# Nanobody substitutions at the Rof interface

The target is the transcriptional antiterminator Rof from a Gammaproteobacteria bacterium.

Target sequence: MGSEYESIDCSTYSEYELAIIWRQRLRLRWRDEDDLDHLEIVRPMDLETLRGEEFLIAQTASKERLRVRLDHILQAITLPEEAPENHSERHQ

Starting nanobody, numbered sequentially rather than by an antibody scheme: EVKLVESGGGLVQPGGSLRLSCAASGSTNIPNTMGWYRQTPGKQRDLVADISIDGLITYGDSVKGRFTISRDNTKNTVYLQMNSLKPEDTAVYYCYGQLSLLASYWGQGTQVTVSS

In silico complex, binder last:
Amino acid sequence: MGSEYESIDCSTYSEYELAIIWRQRLRLRWRDEDDLDHLEIVRPMDLETLRGEEFLIAQTASKERLRVRLDHILQAITLPEEAPENHSERHQ
Amino acid sequence: EVKLVESGGGLVQPGGSLRLSCAASGSTNIPNTMGWYRQTPGKQRDLVADISIDGLITYGDSVKGRFTISRDNTKNTVYLQMNSLKPEDTAVYYCYGQLSLLASYWGQGTQVTVSS
Repeated sequence: MGSEYESIDCSTYSEYELAIIWRQRLRLRWRDEDDLDHLEIVRPMDLETLRGEEFLIAQTASKERLRVRLDHILQAITLPEEAPENHSERHQ
Repeated sequence: EVKLVESGGGLVQPGGSLRLSCAASGSTNIPNTMGWYRQTPGKQRDLVADISIDGLITYGDSVKGRFTISRDNTKNTVYLQMNSLKPEDTAVYYCYGQLSLLASYWGQGTQVTVSS
């Protein structure tokens, strides 16, 4: 059994919701229940809540389903889909 | 507003070294994660290296052992020391910074060419 769940920030949760809507590729680093670190490029698909614990559902590049408890995510980095053609559009 | 300013690119012979710099201007804080991607024509951008504010570093597989990323918080600047350069390292190198999951900034890119 993993550790007790600790809720993440509402603002970070909302960013996962938006990443799912936009199908943003993420470089995701997380620690599994055996205390092993993983690093994968994923597309987030959904958020689930089960018995008060919250999970990110994502798909790996090989199309495997990944289910990660949100408080076990160590880092999530949004990746570009393509190089920008006009860099000025990225200075928002 | 955060603006990323890159420097240090150029032409170098195989086996040579270059040091890239990227400064976040207009702010005393640097983004949570900063680093570098590179791109050759017709290919997607590939991670070269990034470093988080907590010191978590990730390197791309093709550069491990040859490149070193570091940061200077007093200058809001990250550096990429590139050693043992190979022709396959030829690319446009883009500085990258992320304040939050959905707030990212990119530099204009600097050309690195490794050629005899």

All structures and effects here come from a prediction model, not from measurement, and real binding may differ.

## CDR3 and the target helix around E15

The first step was S100->T + L101->I in the binder's CDR3. S100 had hydrogen-bonded to target E15, while L101 lay against target E15, Y16 and A76 and bonded through its backbone to target T78. The pair was predicted to bind better and became the template, the design on which further substitutions were made.

Those contacts survived, and I101 added a backbone hydrogen bond to target E15 and a main-chain pairing with target T78. Elsewhere, binder L102 reached target W22 and the backbone of binder I57 bonded to target R29, while binder L56 and Y96 lost touch with target Q75 and I77, respectively. Both new residues are beta-branched and may have steadied the loop, though neither can be credited alone.

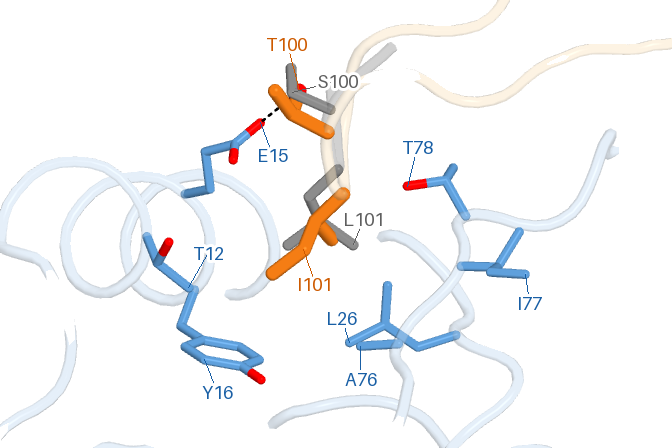
S100->T + L101->I near target E15, Y16, A76 and T78, with old side chains in gray, new ones in orange and target residues in blue. In every panel, a dashed line is a polar contact in that particular model; the text goes by what most predictions agree on, which may be fewer bonds.

Next, S104->Y replaced a serine that only grazed target S88, E89 and R90. The variant ranked about level with the template and was not kept. The tyrosine rested against target T78, apparently too small a gain to matter in this setting.

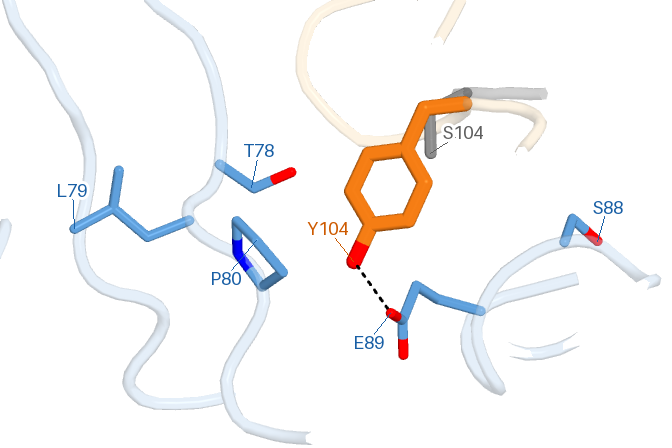
S104->Y with target T78, P80, S88 and E89.

Y105->F removed the hydroxyl from a residue in faint contact with target E89. Predicted affinity hardly moved, so Y105 stayed. The phenylalanine found no lasting partner, and the hydroxyl seemed to contribute little at this stage.

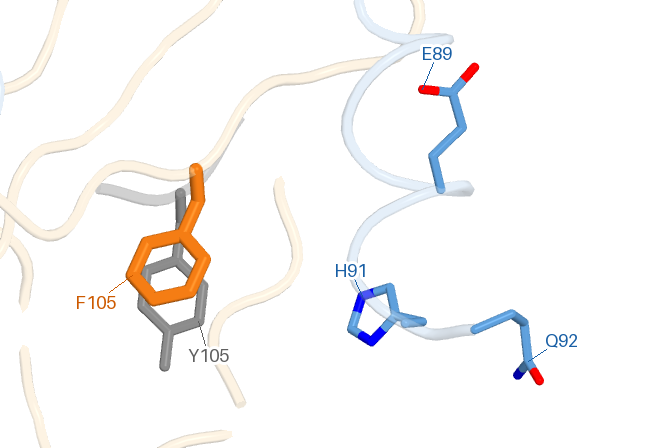
Y105->F with target E89, H91 and Q92.

T100->R put a positive charge where threonine had hydrogen-bonded to target E15. This was computed to be neutral, and the template kept T100. Arginine lay along that glutamate and formed a salt bridge with it. Binder Y96 regained target I77, but the bond from binder I57 to target R29 disappeared. The cost of ordering and desolvating a long side chain may have offset the charge pairing.

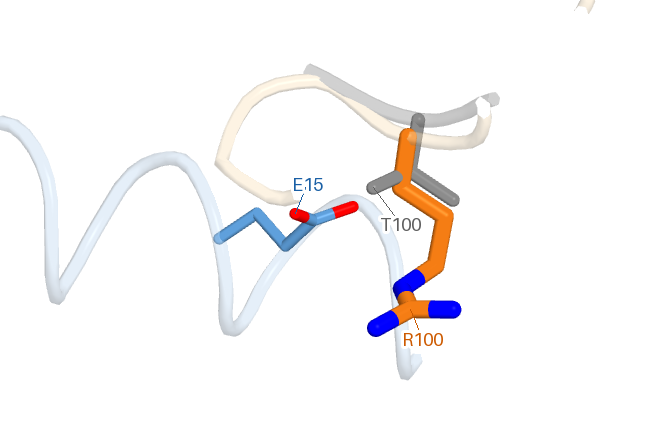
T100->R beside target E15.

## CDR2 and the strand carrying target R27 and R29

L56->A + T58->M changed a leucine that leaned on target R29 and a threonine that touched target R27 and hydrogen-bonded to R29. Predicted affinity fell sharply, and the pair was dropped. The binder could no longer be placed reliably, leaving no new contacts to interpret. Alanine offers less packing surface and methionine lacks the threonine hydroxyl, so either could have loosened the hold on these arginines.

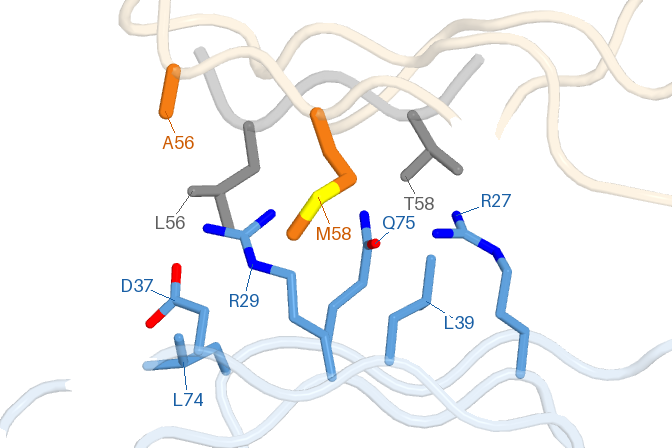
L56->A + T58->M with target R27, R29, L39 and L74.

L56->V + I57->S altered the same leucine beside target R29, along with the isoleucine whose backbone bonded to that arginine. The variant ranked far lower and was discarded. Its position on the target was uncertain. Serine can make the same backbone bond, so a change in loop shape or valine's shorter reach is a more plausible cause than a missing bonding group.

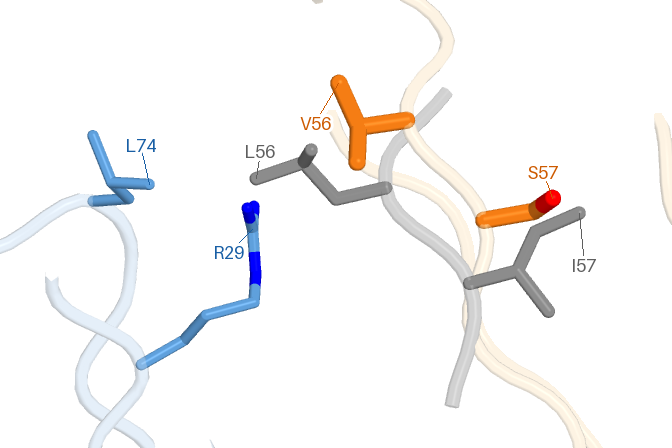
L56->V + I57->S with target R29 and L74.

## CDR3 along target A76 to P80

T100->N + I101->Y replaced the threonine bonded to target E15 and the isoleucine that sat among target E15, Y16 and A76 while pairing with the T78 backbone. The design was predicted to bind much worse, so the template stood. No dependable binding geometry emerged. A site that had accommodated leucine and isoleucine may have been too tight for tyrosine, although asparagine could also have contributed.

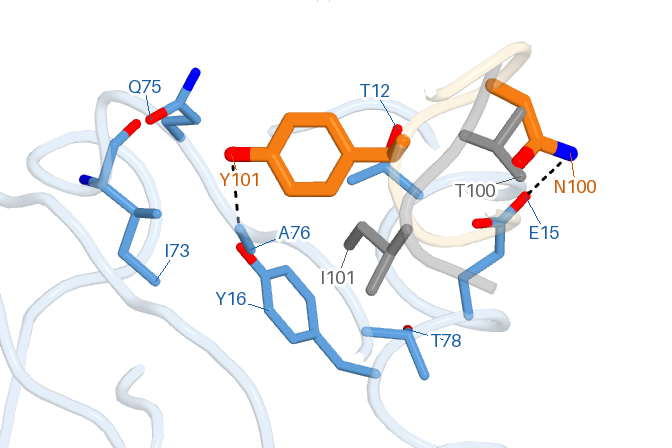
T100->N + I101->Y with target E15, Y16, A76 and T78.

S104->Q lengthened the serine at the fringe of target S88, E89 and R90. The ranking was essentially unchanged, and serine was retained. Glutamine hydrogen-bonded to the backbone of target T78, perhaps merely trading a bond to water for one to protein.

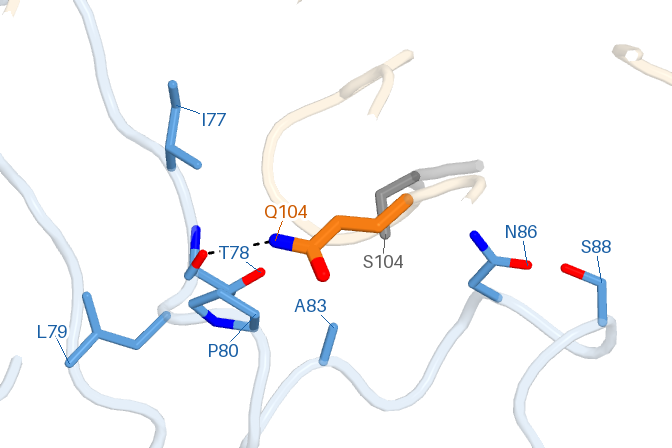
S104->Q with target I77, T78, P80 and S88.

Q98->Y + S104->Y changed that loosely engaged serine together with a glutamine that rested on target I77. Predicted affinity rose markedly, and this became the template.

Y98 covered target I77 and T78 and hydrogen-bonded to the T78 backbone, while Y104 met target P80 and H91. In the binder framework, R45 gained contacts with target E81 and E82, and Y94 with target A83, though binder T33 left target I77. Since S104->Y alone had been neutral, the gain probably came from Y98 or from the rings working together. Tyrosine suits such a stretch because it can cover nonpolar surface while bonding to exposed backbone.

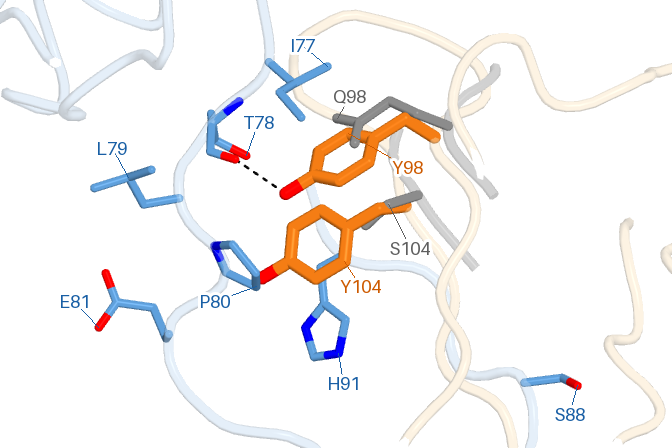
Q98->Y + S104->Y with target I77, T78, P80 and H91.

Y98->R + Y105->F exchanged the tyrosine on target I77 and T78 and another that now lay against target E89 and R90. The combination was computed to be strongly unfavorable and was not adopted. The model gave no trustworthy arrangement of the complex. Y105->F had been harmless on an earlier template, which casts suspicion on putting a flexible charge against target I77, without proving it responsible.

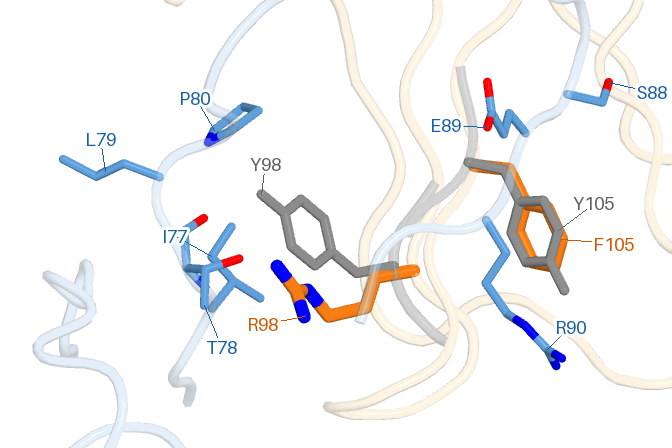
Y98->R + Y105->F, overlaid on the earlier design's pose, with target I77, T78, E89 and R90.

In Y96->R + L102->H, the outgoing tyrosine only brushed target R27, whereas the leucine contacted target E15, L18 and T78 and bonded to E15 through its backbone. This variant ranked far below the template and was set aside. With its placement unresolved, any explanation is tentative. Arginine may have been repelled by target R27, or histidine may have been too polar beside target L18.

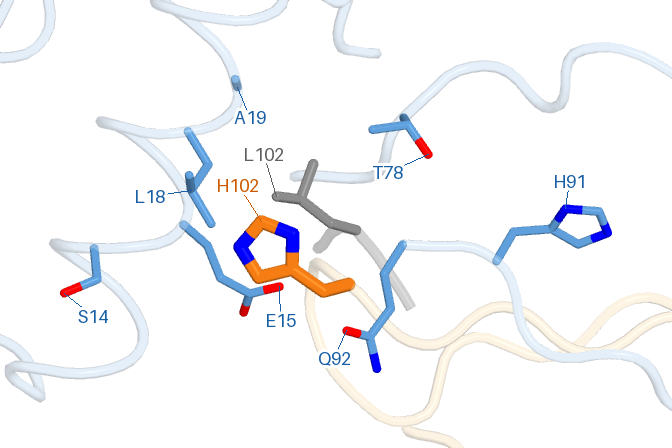
L102->H, overlaid on the earlier design's pose, with target E15, L18, A19 and T78.

## CDR1

T28->P changed a binder residue with no persistent target contact. Predicted affinity stayed about the same, and threonine remained. Proline did not engage the target either, so any stiffening of this loop apparently mattered little.

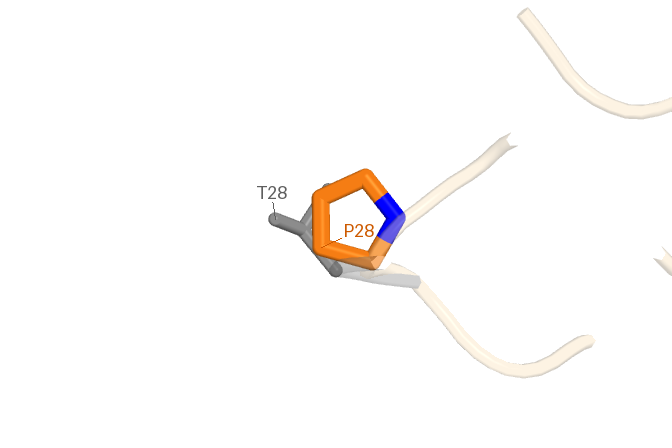
T28->P, with no target residue close enough to be drawn.

## CDR3 and the target's C-terminal region

Y104->V + Y105->W replaced the ring touching target P80 and H91 and its neighbor on target E89 and R90. The pair was predicted to bind far worse and was rejected. The model could not settle on a binding mode. Valine may have been too short to cover target P80, or tryptophan too bulky for its site.

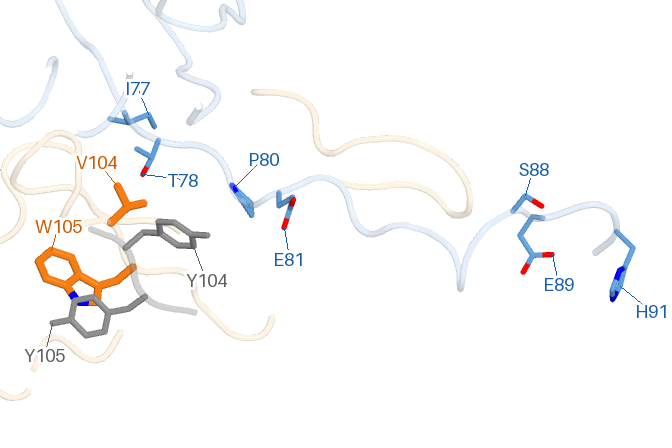
Y104->V + Y105->W with target P80, E89 and H91.

Y104->T + Y105->E swapped the same tyrosines, with the same partners, for a small polar residue and an acid. Predicted affinity fell steeply, so both tyrosines stayed. This complex was also too uncertain to inspect. Lost aromatic surface is a plausible cause, possibly compounded by repulsion between the new glutamate and target E89.

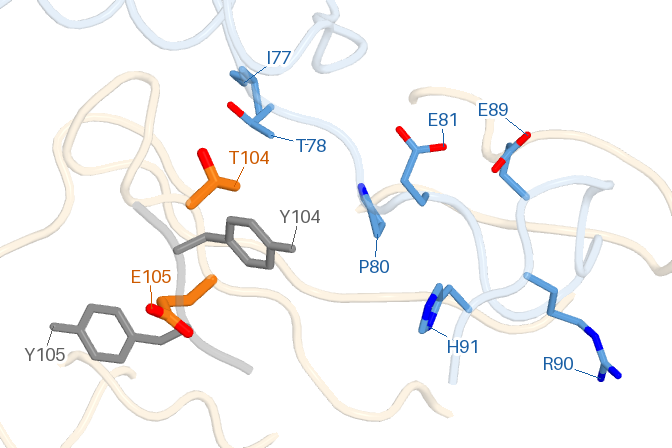
Y104->T + Y105->E with target P80, E89, R90 and H91.

Y96->L, at the base of CDR3, replaced the tyrosine that made only glancing contact with target R27. It ranked higher and was carried forward as the template. Leucine settled against target P80, and binder W106 gained a hydrogen bond to the target E81 backbone. Binder R45 lost its own bond to that backbone, and binder Y94 parted from target A83. A smaller nonpolar side chain probably let the target proline seat more snugly.

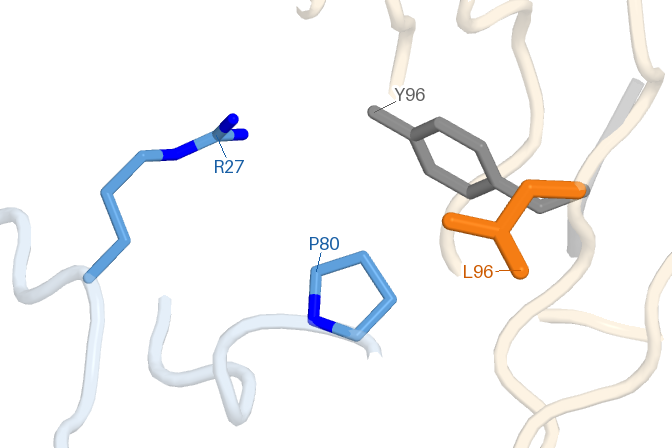
Y96->L with target R27 and P80.

## The middle of CDR3

A103->I enlarged a residue that had no stable partner on the target. The substitution was computed to make little difference and was left out. Isoleucine just skimmed target S88, and binder T33 regained target I77. Most of the added bulk presumably stayed in solvent.

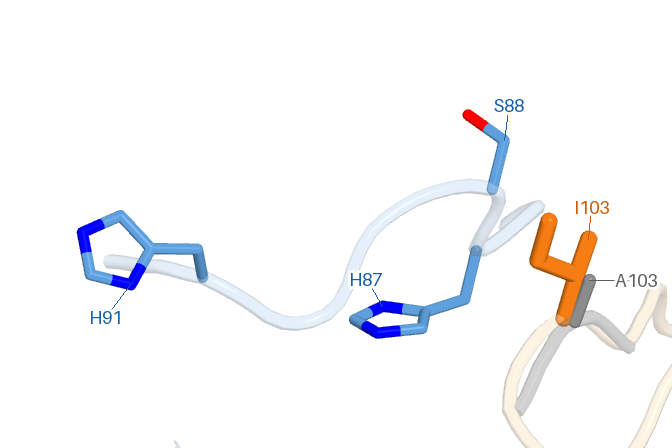
A103->I with target H87, S88 and H91.

In I101->L + Y104->Q, the isoleucine had touched target E15, Y16, A76 and I77, with backbone bonds to E15 and T78. The tyrosine by now lay over target T78 and P80 and bonded to the E81 backbone. The variant ranked much lower, leaving the template in place.

The binder shifted on the target. L101 kept its backbone bonds and reached target L26 but no longer I77, while Q104 offered only hydrogen bonding to target T78. Binder L56 lost target L74, binder T58 its bond to target R27, and binder T100 its packing against target E15. Losing the ring over target P80, the beta branch at binder position 101, or both may have disturbed the wider interface.

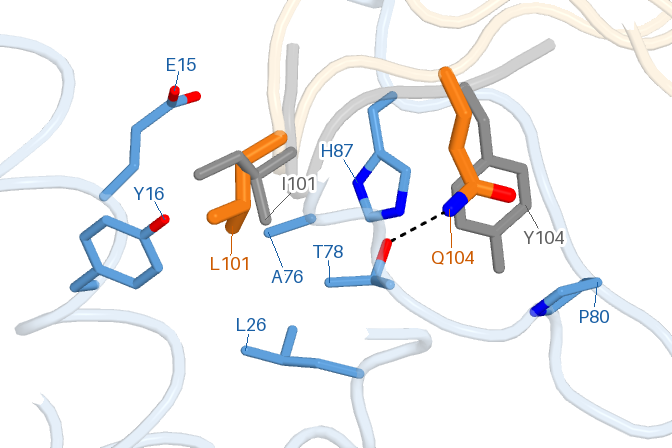
I101->L + Y104->Q with target E15, Y16, L26, T78 and P80.

## The whole interface

The best design overall carried Y96->L + Q98->Y + S100->T + L101->I + S104->Y. It was predicted to bind far better than the start, with a confidently modelled interface.

Final sequence: EVKLVESGGGLVQPGGSLRLSCAASGSTNIPNTMGWYRQTPGKQRDLVADISIDGLITYGDSVKGRFTISRDNTKNTVYLQMNSLKPEDTAVYYCLGYLTILAYYWGQGTQVTVSS

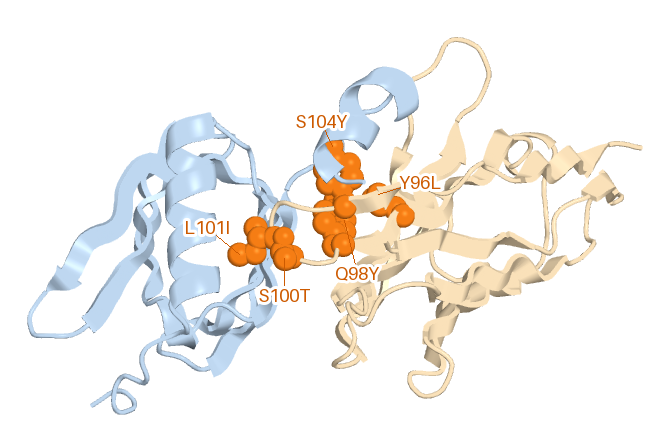
The final complex, with the target in pale blue, the binder in pale orange and side chains that differ from the start as orange spheres.

Against Rof, the predictions favor a CDR3 that follows target A76 to E81, combining nonpolar packing with hydrogen bonds to the backbone. In the binder, that means leucine at 96 against target P80, tyrosine at 98 over target I77 and T78, and an accompanying tyrosine at 104, supported by framework Y37 and W106. Toward the target helix, they favor a hydrogen-bond donor at binder 100 for target E15, isoleucine at 101, and leucine at 102 against target L18, A19 and W22. Several of these preferences rest on paired substitutions.

The predictions also favor leaving CDR2 intact, with binder D50 salt-bridged to target R27 and binder L56, I57 and T58 gathered around target R29. They argue against pairs that shrink binder 56, put arginine at 96 or 98, put a ring at 101, or remove the ring at 104 once Y98 is present. Changes at peripheral binder positions 28 and 103 brought no predicted benefit, and neither did an isolated extra salt bridge or hydrogen bond.